# Redesigning a minibinder against a DUF4268 domain

An exposed phenylalanine on a β-strand is the most distinctive feature of this site. The target is the DUF4268 domain-containing protein from Methanomicrobiales, and its phenylalanine is flanked by charged and aromatic neighbours. The binder has 89 residues.

Target sequence: MPAIRISEGSELAQQPEPFKNEYELQEILAGHPVLLVDRDDSALVTICRELPFENGFADIVLIDSNGLPVIVEVKLARNEESRREVVGRLCDSLSAMRNLTPDAVNERSAGLLEETLQSMAGAEGEESPGERLALLKSNFASYLRAGQIRGIIVLDAAPDDLIREFSYLNEHSDLDLRLLVVERYRLGRNEYFYHSRFLVSGEADPEIKRQRLRLRLIVEKFSKMKPPIFSTHATGKENVRVYREGWPAAVHYEFGDRGDSISIELQVRHREYPKVADFLSRLREHLATAISKTQRVELVTDPSGWTRLQFFFGEEIDPYWIAQSMVRLCKTEKDLSTLLQEGSG

Starting design: RRRRRRRRLRRYLAILRVLLARYEQNDEDEDDIEEVRRHYDRVQRAYDDDDDDDDDELDAIMAAFFRYRNVVLITDDDDDDEELERRRR

Here is the predicted structure of the unmutated complex.
């Protein structure tokens, strides 16, 4: 339990002020697109508000520094329209947008797409604005043709069932879907600040998103296969550790997303358990037939002090095979447990 | 100028106080909460010390932190300047 040091926390817990209407929230977002950017995402530039489609409007349309189109739908929590209807509106807008060419988007935005692209290409520091403009246009067209459009729902408050539904869609599809809450706080007579918090966030790159989903499927299958003495713990978006009950934290297994491959690993802090680290070399030879269909097998010691025995599987390898391979790797736990008891003595 | 400095630093503290309270209320990651607390302590020290040697650096740090945390501050500094000019006229 973290220690709370602010003695006036509950007395100073200022509540957000309600937005007057959806237009006000939409206006702030369009003028301050930093509110729509999750950490490490590319910056956004607003193209327009209320882009018309045959059967409606997108509330805000933006473009990132790589040419990725982004659609935002805005809703206030007090609006009596069903919250599930806002997900449907976003899907309608994404569907309508992907059927447009860049020329059609530019026409429907009254020329603002082209104006925005030219402004981005002429930004301070650009060494080759003409090549930059061509690249942005080409990428934007490519994203539209591929249906690669980021969808963002913005509310002033989000119910848990919407969060769970949106999380499910984002994690189990190729769509880049985001859900965020924006709050408005008064500091003084004419002083306000706005704060956005992403409740559902994703990776903008579809290939990276697909790889993360693949890792999750592998780990889910492993969890159903594993002996009960093992537990899994996600240590980040790219790694899931597998702990053996009773082992020190300095020794564990791991699933890793390595870009174009998935790894299964056995890891040890070599300074604390040098006999275990030495034994990993022998395990590599003994496991060559039991852990097959690998691209490569590596034994490395990194600068942080971890010795890692790594088995890499390409994208073509069945997730079930990778999960089964981790079960086979985990059979080494008996030999390792013996070495760990000897090291403690 | 000292009045504007104190007002600016109070503004930072007010924002950070709200963030900390909301992050604790929402059960955010402990590392994120500690980062907000660390920035609060830094601004509080600058406020207490009344030493402006590092103000440009502090302002840059706070601007970067607010951008990283998706905070947009809208101030009417023009309104303040207009009000001060009215008083001086």
């Amino acid at each position: 339990m973290p220690a709370i040091r602010i003695s006036e926390g509950s007395e100073l817990a200022q509540q957000p002020e309600p937005f007057k209407n959806e237009y006000e929230l939409q206006e702030i977002l369009a003028g301050h697109p930093v509110l729509l950017v999750d950490r490490d995402d590319s910056a956004l530039v607003t193209i327009c508000r209320e882009l018309p489609f045959e059967n409606g409007f997108a509330d805000i349309v933006l473009i990132d520094s790589n040419g990725l189109p982004v659609i935002v739908e805005v809703k206030l929590a007090r609006n009596e329209e069903s919250r599930r209807e806002v997900v449907g509106r976003l899907c309608d807008s994404l569907s309508a947008m992907r059927n447009l060419t860049p020329d059609a988007v530019n026409e429907r935005s009254a020329g603002l797409l082209e104006e925005t692209l030219q402004s981005m290409a002429g930004a301070e520091g650009e060494e080759s604005p003409g090549e930059r403009l061509a690249l942005l246009k080409s990428n934007f067209a490519s994203y539209l043709r591929a249906g690669q459009i980021r969808g963002i729902i913005v509310l002033d408050a989000a119910p848990d069932d919407l969060i769970r539904e949106f999380s499910y869609l984002n994690e189990h599809s190729d769509l880049d879907l985001r859900l965020l809450v924006v709050e408005r706080y008064r500091l003084g007579r004419n002083e306000y600040f706005y704060h956005s918090r992403f409740l559902v966030s994703g990776e903008a790159d579809p290939e990276i998103k697909r790889q993360r989903l693949r890792l999750r499927l592998i780990v889910e299958k492993f969890s159903k296969m594993k002996p009960p003495i093992f537990s899994t713990h996600a240590t980040g978006k790219e790694n899931v550790r597998v702990y053996r009950e009773g082992w020190p934290a300095a020794v564990h297994y791991e699933f890793g997303d390595r870009g174009d491959s998935i790894s299964i690993e056995l890891q040890v802090r070599h300074r604390e358990y040098p006999k275990v680290a030495d034994f990993l070399s022998r395990l590599r030879e003994h496991l060559a037939t039991a852990i097959s269909k690998t691209q490569r097998v590596e034994l490395v010691t990194d600068p942080s002090g971890w010795t890692r025995l790594q088995f890499f599987f390409g994208e073509e390898i069945d997730p079930y095979w990778i999960a089964q391979s981790m079960v086979r790797l985990c059979k080494t736990e008996k030999d390792l447990s013996t070495l760990l008891q000897e090291g403690s003595g | 100028r000292r009045r504007r400095r104190r007002r600016r630093l109070r503004r930072y503290l007010a924002i950070l106080r709200v963030l900390l309270a909301r992050y604790e209320q929402n059960d955010e990651d402990e590392d994120d909460i500690e980062e907000v607390r660390r920035h609060y302590d830094r601004v509080q020290r600058a406020y207490d010390d009344d030493d402006d040697d590092d103000d440009d650096e502090l302002d840059a740090i706070m601007a970067a932190f607010f951008r990283y945390r998706n905070v947009v501050l809208i101030t009417d500094d023009d309104d303040d300047d207009e009000e001060l000019e009215r008083r001086r006229r």

The phenylalanine is the target's F193. In the starting model, the binder's helix 1 lays I15 and V18 against it, while R11 pairs with the target's E191 and R22 with its E183. The binder's strand runs beside the target's, with backbone hydrogen bonds from N70, V72 and I74 to S196, Y194 and Y192. The side chain of N70 also bonds to the backbone of the target's V34 and V37. Near the target's R39 the picture is mixed: the binder's D32 forms a salt bridge with it, but R69 brings a like charge close.

Structures and outcomes alike are computed, and no binding has been measured. Each step is compared with the reference, the best design so far, which is at first the starting design.

## Step 1: E30K and V71L

E30K lies on helix 2 and V71L on the binder's strand. Together they are predicted to bind more weakly than the reference, which stays as it is. E30 has no steady contact, and K30 only brushes the target's A249. At position 71, valine and leucine both pack on F193 and H195. The contacts therefore do not explain the loss, though the bulkier leucine may fit less comfortably.

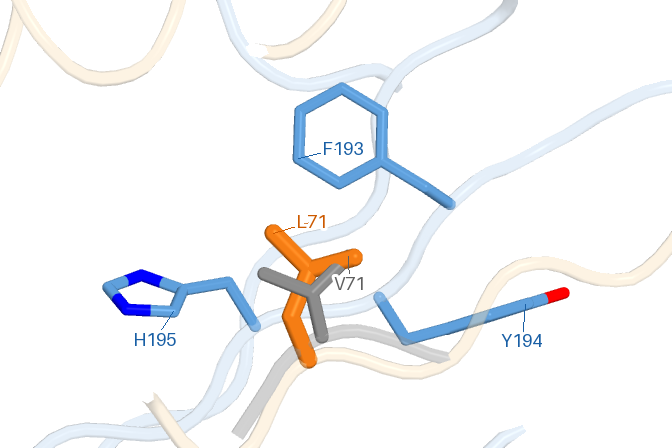
V71L beside the target's F193, Y194 and H195, with the old side chain gray, the new one orange and the target's residues blue. Each close-up shows one of several predicted models, with close polar atoms joined by dashes; the text goes by what most predictions agree on, which may be fewer bonds.

## Step 2: I15D, L20K and D79S

I15D and L20K change helix 1, and D79S changes helix 4. The modelled interface deteriorates severely, and the reference is kept. In the reference, I15 packs on L187 and F193, L20 packs on I6, and D79 has no steady contact. The variant has no reliably predicted placement, so its new contacts cannot be read. A plausible reason is that I15D and L20K put charges where the target offers nonpolar side chains.

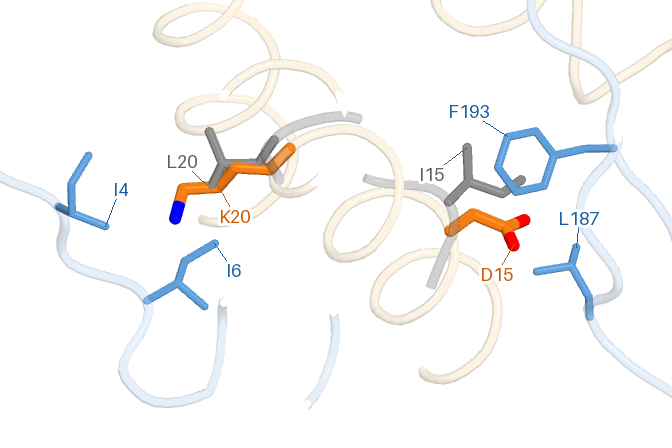
I15D and L20K, with the target's I4, I6, L187 and F193.

## Step 3: R7P, I15Q and E24R

All three replacements fall on helix 1, and predicted binding is greatly reduced. The reference does not change. R7 and E24 have no steady contacts to lose, whereas I15 packs on L187 and F193. Again the model gives no dependable pose. Glutamine's polar amide probably suits that nonpolar contact poorly, but the proline introduced into the helix is another possible cause.

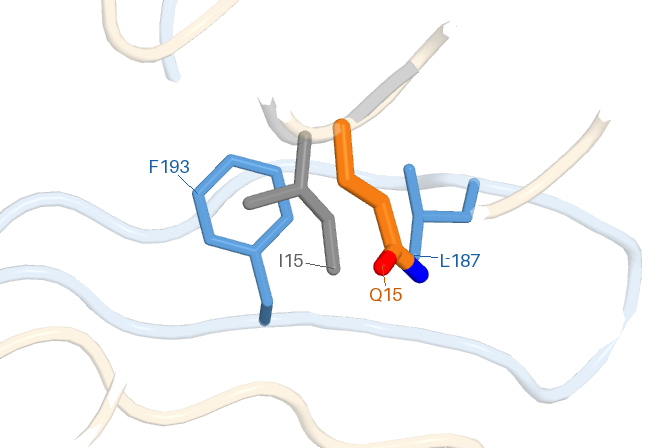
I15Q, with the target's L187 and F193.

## Step 4: I15T, R17E and L73I

I15T and R17E sit on helix 1, L73I on the strand. Predicted affinity is about the same, so the reference stays. T15 keeps its packing on F193 but loses L187; I73 still packs on F193, and position 17 has no steady contact either way. The pose shifts, and elsewhere the binder's D27 bonds to Y243, E30 forms a salt bridge with R269, and R67 packs on V34. These gains may offset the smaller contact at position 15.

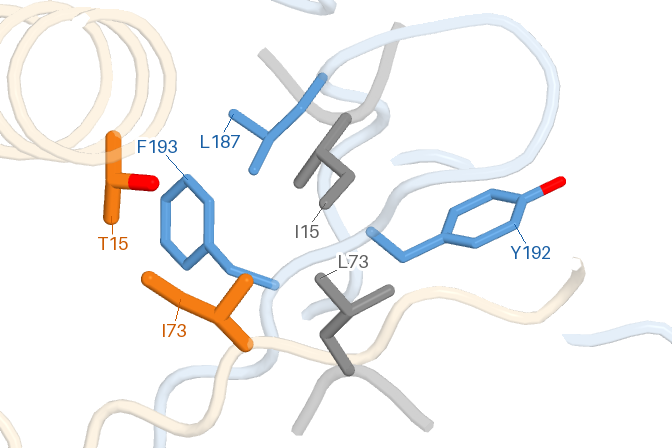
L73I and I15T, with the target's L187, Y192 and F193.

## Step 5: R67K, L73M and T75L

R67K is on helix 3, L73M on the strand and T75L in the loop after it. This combination is predicted to bind more tightly and becomes the new reference. K67 grazes V34 just as R67 did. M73 touches L187, Y192 and F193 lightly, where L73 packed on F193 alone; L75 lightly spans L187, N190 and E191, where T75 packed on E191. The pose shifts, Y23 loses its packing on H195, and the backbone of D76 gains a hydrogen bond to E191. That bond may help, but the three replacements cannot be credited separately.

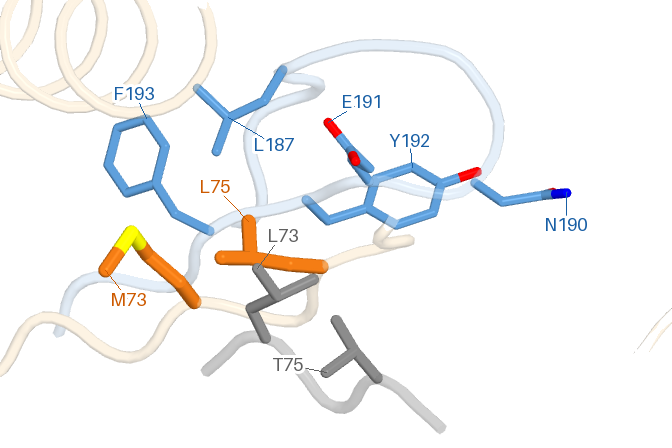
L73M and T75L, with the target's L187, N190, E191, Y192 and F193.

## Step 6: R17Q, L20N and A21V

These three replacements all lie on helix 1. Predicted binding is essentially unchanged, and the reference remains. In the reference, R17 forms a salt bridge with the target's E11; Q17 merely brushes R5 and I6. Positions 20 and 21 have no steady contact before or after. The result suggests that the salt bridge from R17 counts for little in the prediction.

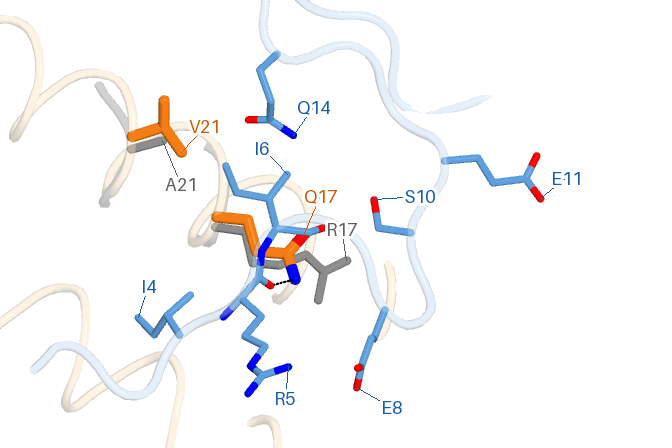
R17Q and A21V, with the target's I4, R5, I6, E8, S10, E11 and Q14.

## Step 7: A14I, N26H and R69Q

A14I and N26H change helix 1, and R69Q changes helix 3. The modelled interface improves, and this design becomes the reference. I14 packs on L187, which A14 only grazed. H26 packs on and hydrogen-bonds to R197, where N26 made light contact. Q69 keeps the backbone bond to H195 and adds a side-chain bond to R39. Y23 also packs on and bonds to H195. Replacing a like charge near R39 with a neutral partner is a likely contributor, though no replacement is tested alone.

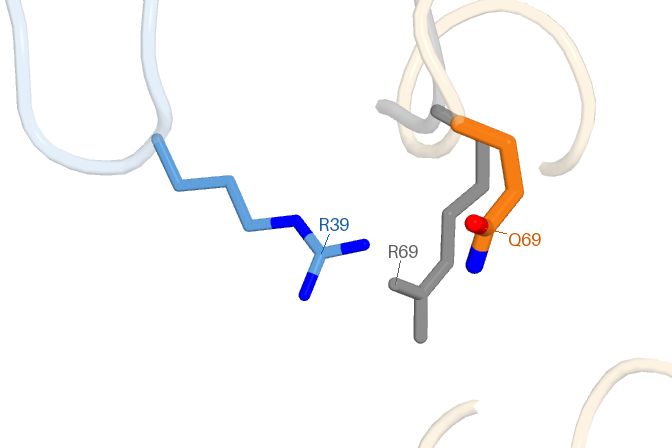
R69Q, with the target's R39.

## Step 8: N70S and V72N

N70S lies in the loop before the strand, V72N on the strand itself. The pair is predicted to bind far more weakly, leaving the reference in place. S70 keeps the backbone pairing and packing with S196 but loses the side-chain bonds to the backbone of V34 and V37. N72 keeps its backbone pairing with Y194 and packs on V34 and L35 instead of H32 and L35. The pose shifts; Q69 loses R39 and K67 loses V34, while R22, Y68 and D76 gain contacts with Y185, R39 and N190. Serine's shorter side chain probably cannot replace what N70 provides.

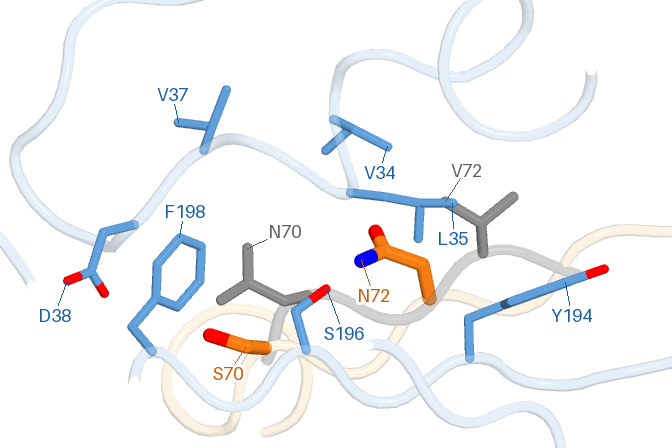
V72N and N70S, with the target's V34, L35, V37, D38, Y194, S196 and F198.

## Step 9: I15M and V18I

Both replacements are on helix 1, facing the target's strand. Predicted affinity is lower, and the reference stands. M15 packs on L187 and F193 as I15 does, and I18 packs on Q14, Y185 and F193 as V18 does. The one listed difference is that the binder's D78 now comes close to the like-charged E191. That may cost something, but the contacts leave most of the result unexplained.

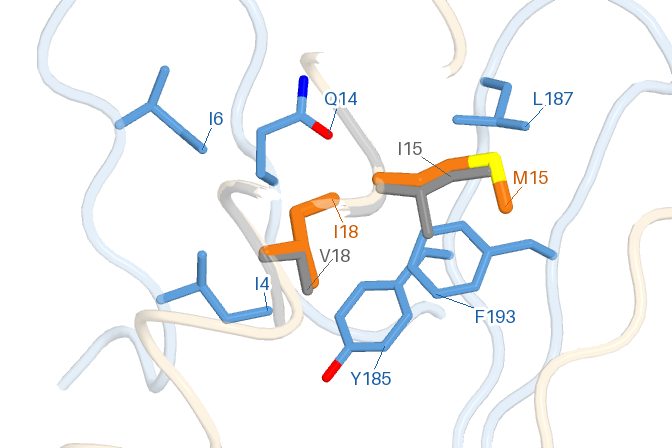
V18I and I15M, with the target's I4, I6, Q14, Y185, L187 and F193.

## Step 10: R17Q and D41A

R17Q is on helix 1 and D41A on helix 2. Predicted binding barely differs, so the reference is retained. R17 packs on S7 and E11 and forms a salt bridge with E11; Q17 packs on I6 instead. Position 41 has no steady contact in either design, and the pose shifts. As before, a neutral side chain seems able to stand in for the charge at position 17.

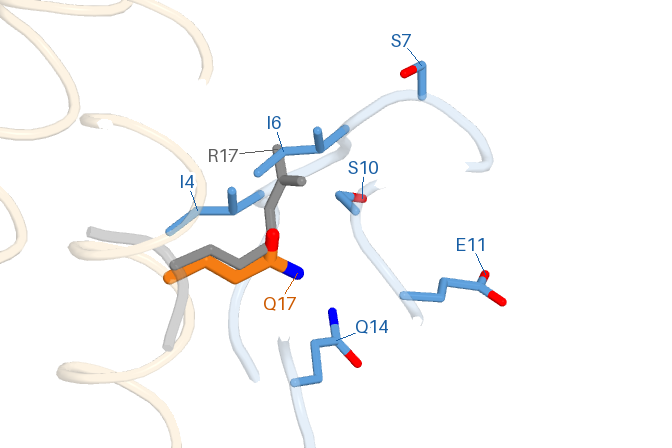
R17Q, with the target's I4, I6, S7, S10, E11 and Q14.

## Step 11: R17H, V18H and E24D

These three replacements belong to helix 1. The modelled interface deteriorates, and the reference is not replaced. H17 gives up E11 and packs on I4 and I6. H18 keeps Y185 and F193, loses Q14, and packs on and bonds to H195. D24 grazes M1. After a shift in pose, Y23 leaves H195 and bonds to R39, while D48 forms a salt bridge with R5. H18 gains H195 as Y23 loses it, so the swap may bring little net benefit.

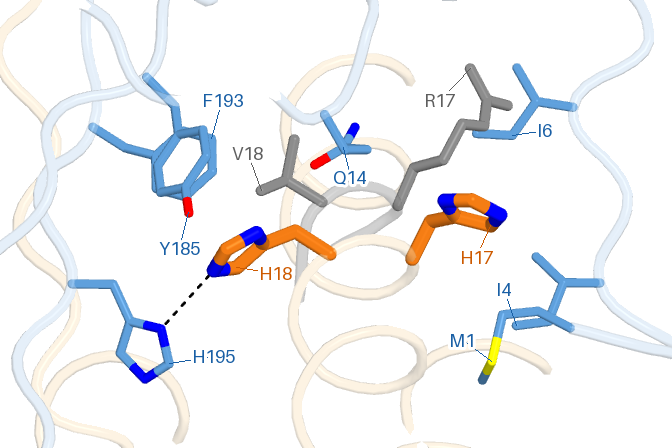
V18H and R17H, with the target's M1, I4, I6, Q14, Y185, F193 and H195.

## Step 12: L20N and D32N

L20N is on helix 1, and D32N is on helix 2. Predicted binding is improved, and the design becomes the reference. N20 packs on I6, where L20 has no steady contact. N32 only grazes R39, giving up the salt bridge of D32, but the binder's E28 now forms one with R39. That substitution of one acid for another may explain why the lost charge is not missed. L20N brought no clear change in its earlier combination, so its own share is uncertain.

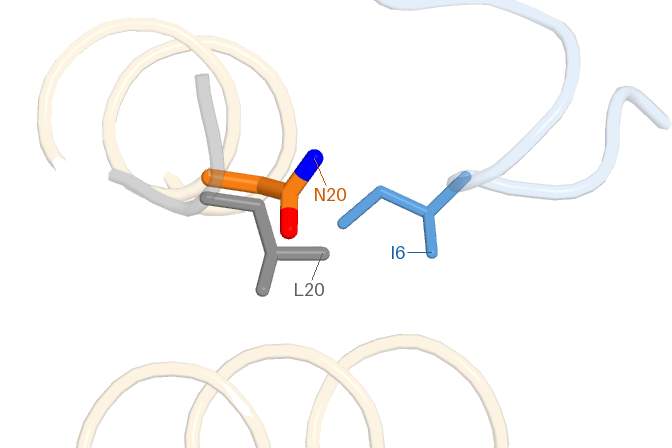
L20N, with the target's I6.

## Step 13: I15V, V18T and I74V

I15V and V18T are on helix 1, I74V on the strand. Predicted affinity is nearly level with the reference, which is kept. V15 retains F193 but not L187. T18 keeps Y185 and F193, and adds packing on Q14 and a side-chain bond to its backbone. V74 keeps Y194 and the backbone pairing with Y192 but loses I28 and H32. I14 also gains Q14, and M73 packs on F193. These additions may balance the reach lost with smaller side chains.

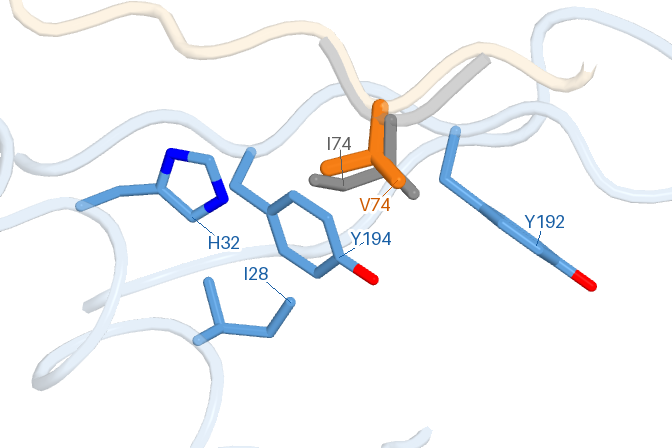
I74V, with the target's I28, H32, Y192 and Y194.

## Step 14: L16H, E24Q and D76K

L16H and E24Q change helix 1, and D76K changes the loop after the strand. Predicted binding falls sharply, and the reference stays. L16 and E24 graze I6 and S10; their replacements have no steady contact. K76 loses the backbone bond to and packing on E191, instead forming a salt bridge with the target's E24, backbone pairing with N190 and packing on Y192. The pose shifts: N20 loses I6 and K67 loses V34, though N70 and L75 gain contacts with S196 and N190. The new salt bridge evidently does not make up for the rearrangement.

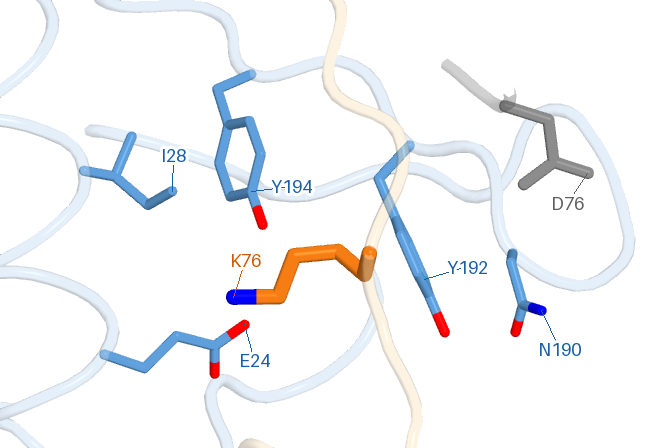
D76K, with the target's E24, I28, N190, Y192 and Y194.

## Step 15: R17A and D29P

R17A is on helix 1, D29P in the loop that follows. Predicted binding is practically unchanged, and the reference holds. R17 grazes I6, G9 and A13, while A17 packs on I6. Position 29 has no steady contact before or after. V18 gains L12 and A13, and A21 gains G9. A small nonpolar side chain appears sufficient beside I6.

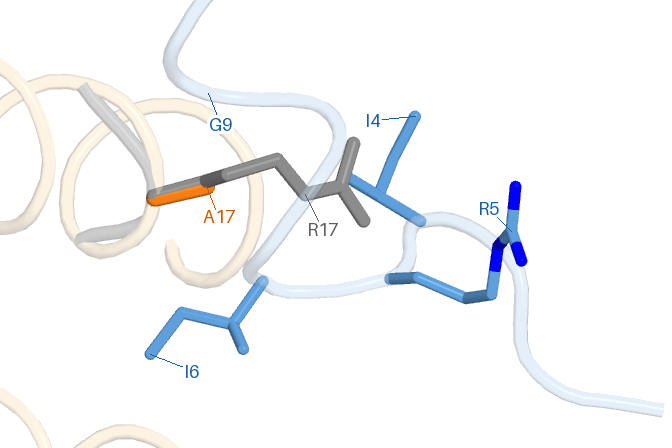
R17A, with the target's I4, R5, I6 and G9.

## Step 16: R10G, Y23S and D76E

R10G and Y23S lie on helix 1, D76E in the loop after the strand. The design is predicted to bind much more weakly, so the reference remains. G10 loses a light touch on M1, and S23 loses both the packing on H195 and the hydrogen bond to it. E76 keeps the backbone bond to E191 and gains N190, but sets a like charge near E191. With the shifted pose, H26 loses R197 and E28 loses R39, which D29 now pairs with. The missing aromatic ring at position 23 is a likely part of the loss, not a proven cause.

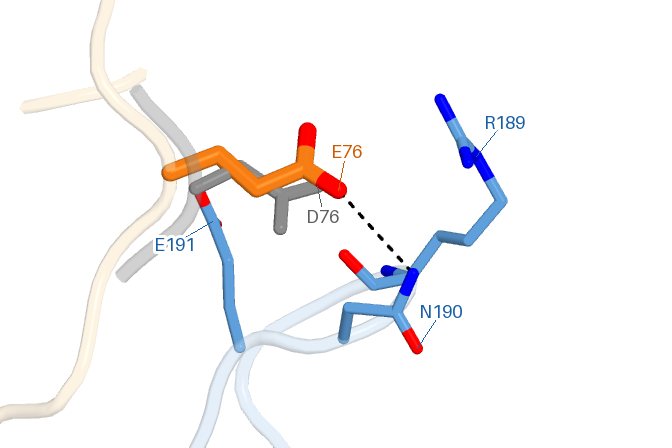
D76E, with the target's R189, N190 and E191.

## Step 17: I15M, L16V and R37Y

I15M and L16V are on helix 1, R37Y on helix 2. The modelled interface is much poorer, and the reference is unchanged. M15 keeps F193 but loses L187, and V16 loses a light touch on I6. R37 packs on I6, whereas Y37 packs on P2, A3 and I4. The pose shifts, and N20, E28 and K67 lose I6, R39 and V34. Losing the charge pairing between E28 and R39 may outweigh the new packing by Y37.

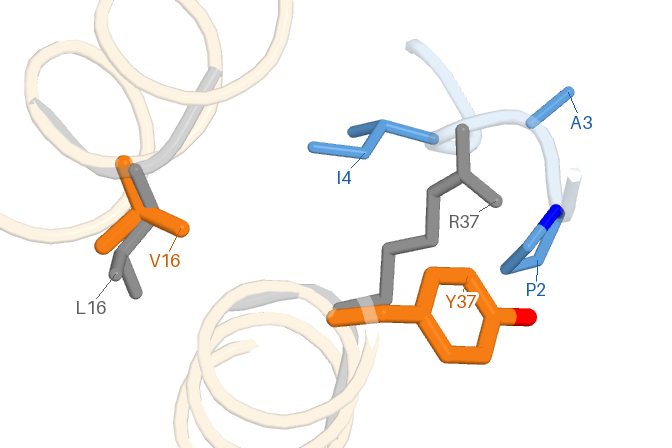
R37Y and L16V, with the target's P2, A3 and I4.

## The overall best design

The best design is the one from step 12. It carries A14I, L20N, N26H, D32N, R67K, R69Q, L73M and T75L, and is predicted to bind far more tightly than the starting design.

Final design: RRRRRRRRLRRYLIILRVLNARYEQHDEDEDNIEEVRRHYDRVQRAYDDDDDDDDDELDAIMAAFFKYQNVVMILDDDDDDEELERRRR

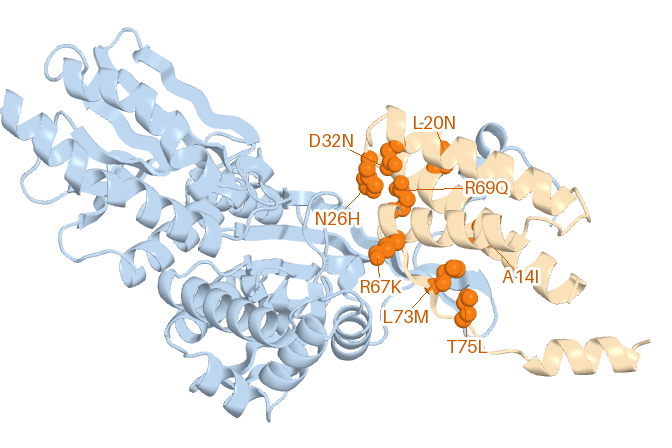
The whole final complex, with the target pale blue, the binder pale orange and the side chains that differ from the start shown as orange spheres.

## What this target wants from a binder

The predictions favor a nonpolar face on helix 1 against the target's L187 and F193. At position 15, isoleucine serves well; valine and threonine appear in combinations that hold level, while aspartate, glutamine and methionine appear only in losing ones. At position 18, valine is the safe choice and threonine seems tolerated, whereas isoleucine and histidine accompany losses. Isoleucine at position 14 belongs to an improved combination.

The strand should keep its backbone pairing with Y192, Y194 and S196. The predictions favor asparagine at position 70, whose side chain also reaches the backbone of V34 and V37, and valine at 71 and 72. Methionine at 73 and leucine at 75 arrive together in an improved design, so their separate value is open.

Around the target's R39, a neutral glutamine at 69 and an acid at 28 look favorable; a nearby arginine is best avoided. Tyrosine at 23 for H195 and histidine at 26 for R197 are worth keeping. Aspartate at 76 is also the cautious choice, since both lysine and glutamate there accompany large losses, though never alone. Position 17 is permissive: glutamate, glutamine and alanine all appear without clear change, and only the combination with histidine does worse. Position 20 accepts asparagine beside I6, while lysine there appears only in a failed combination.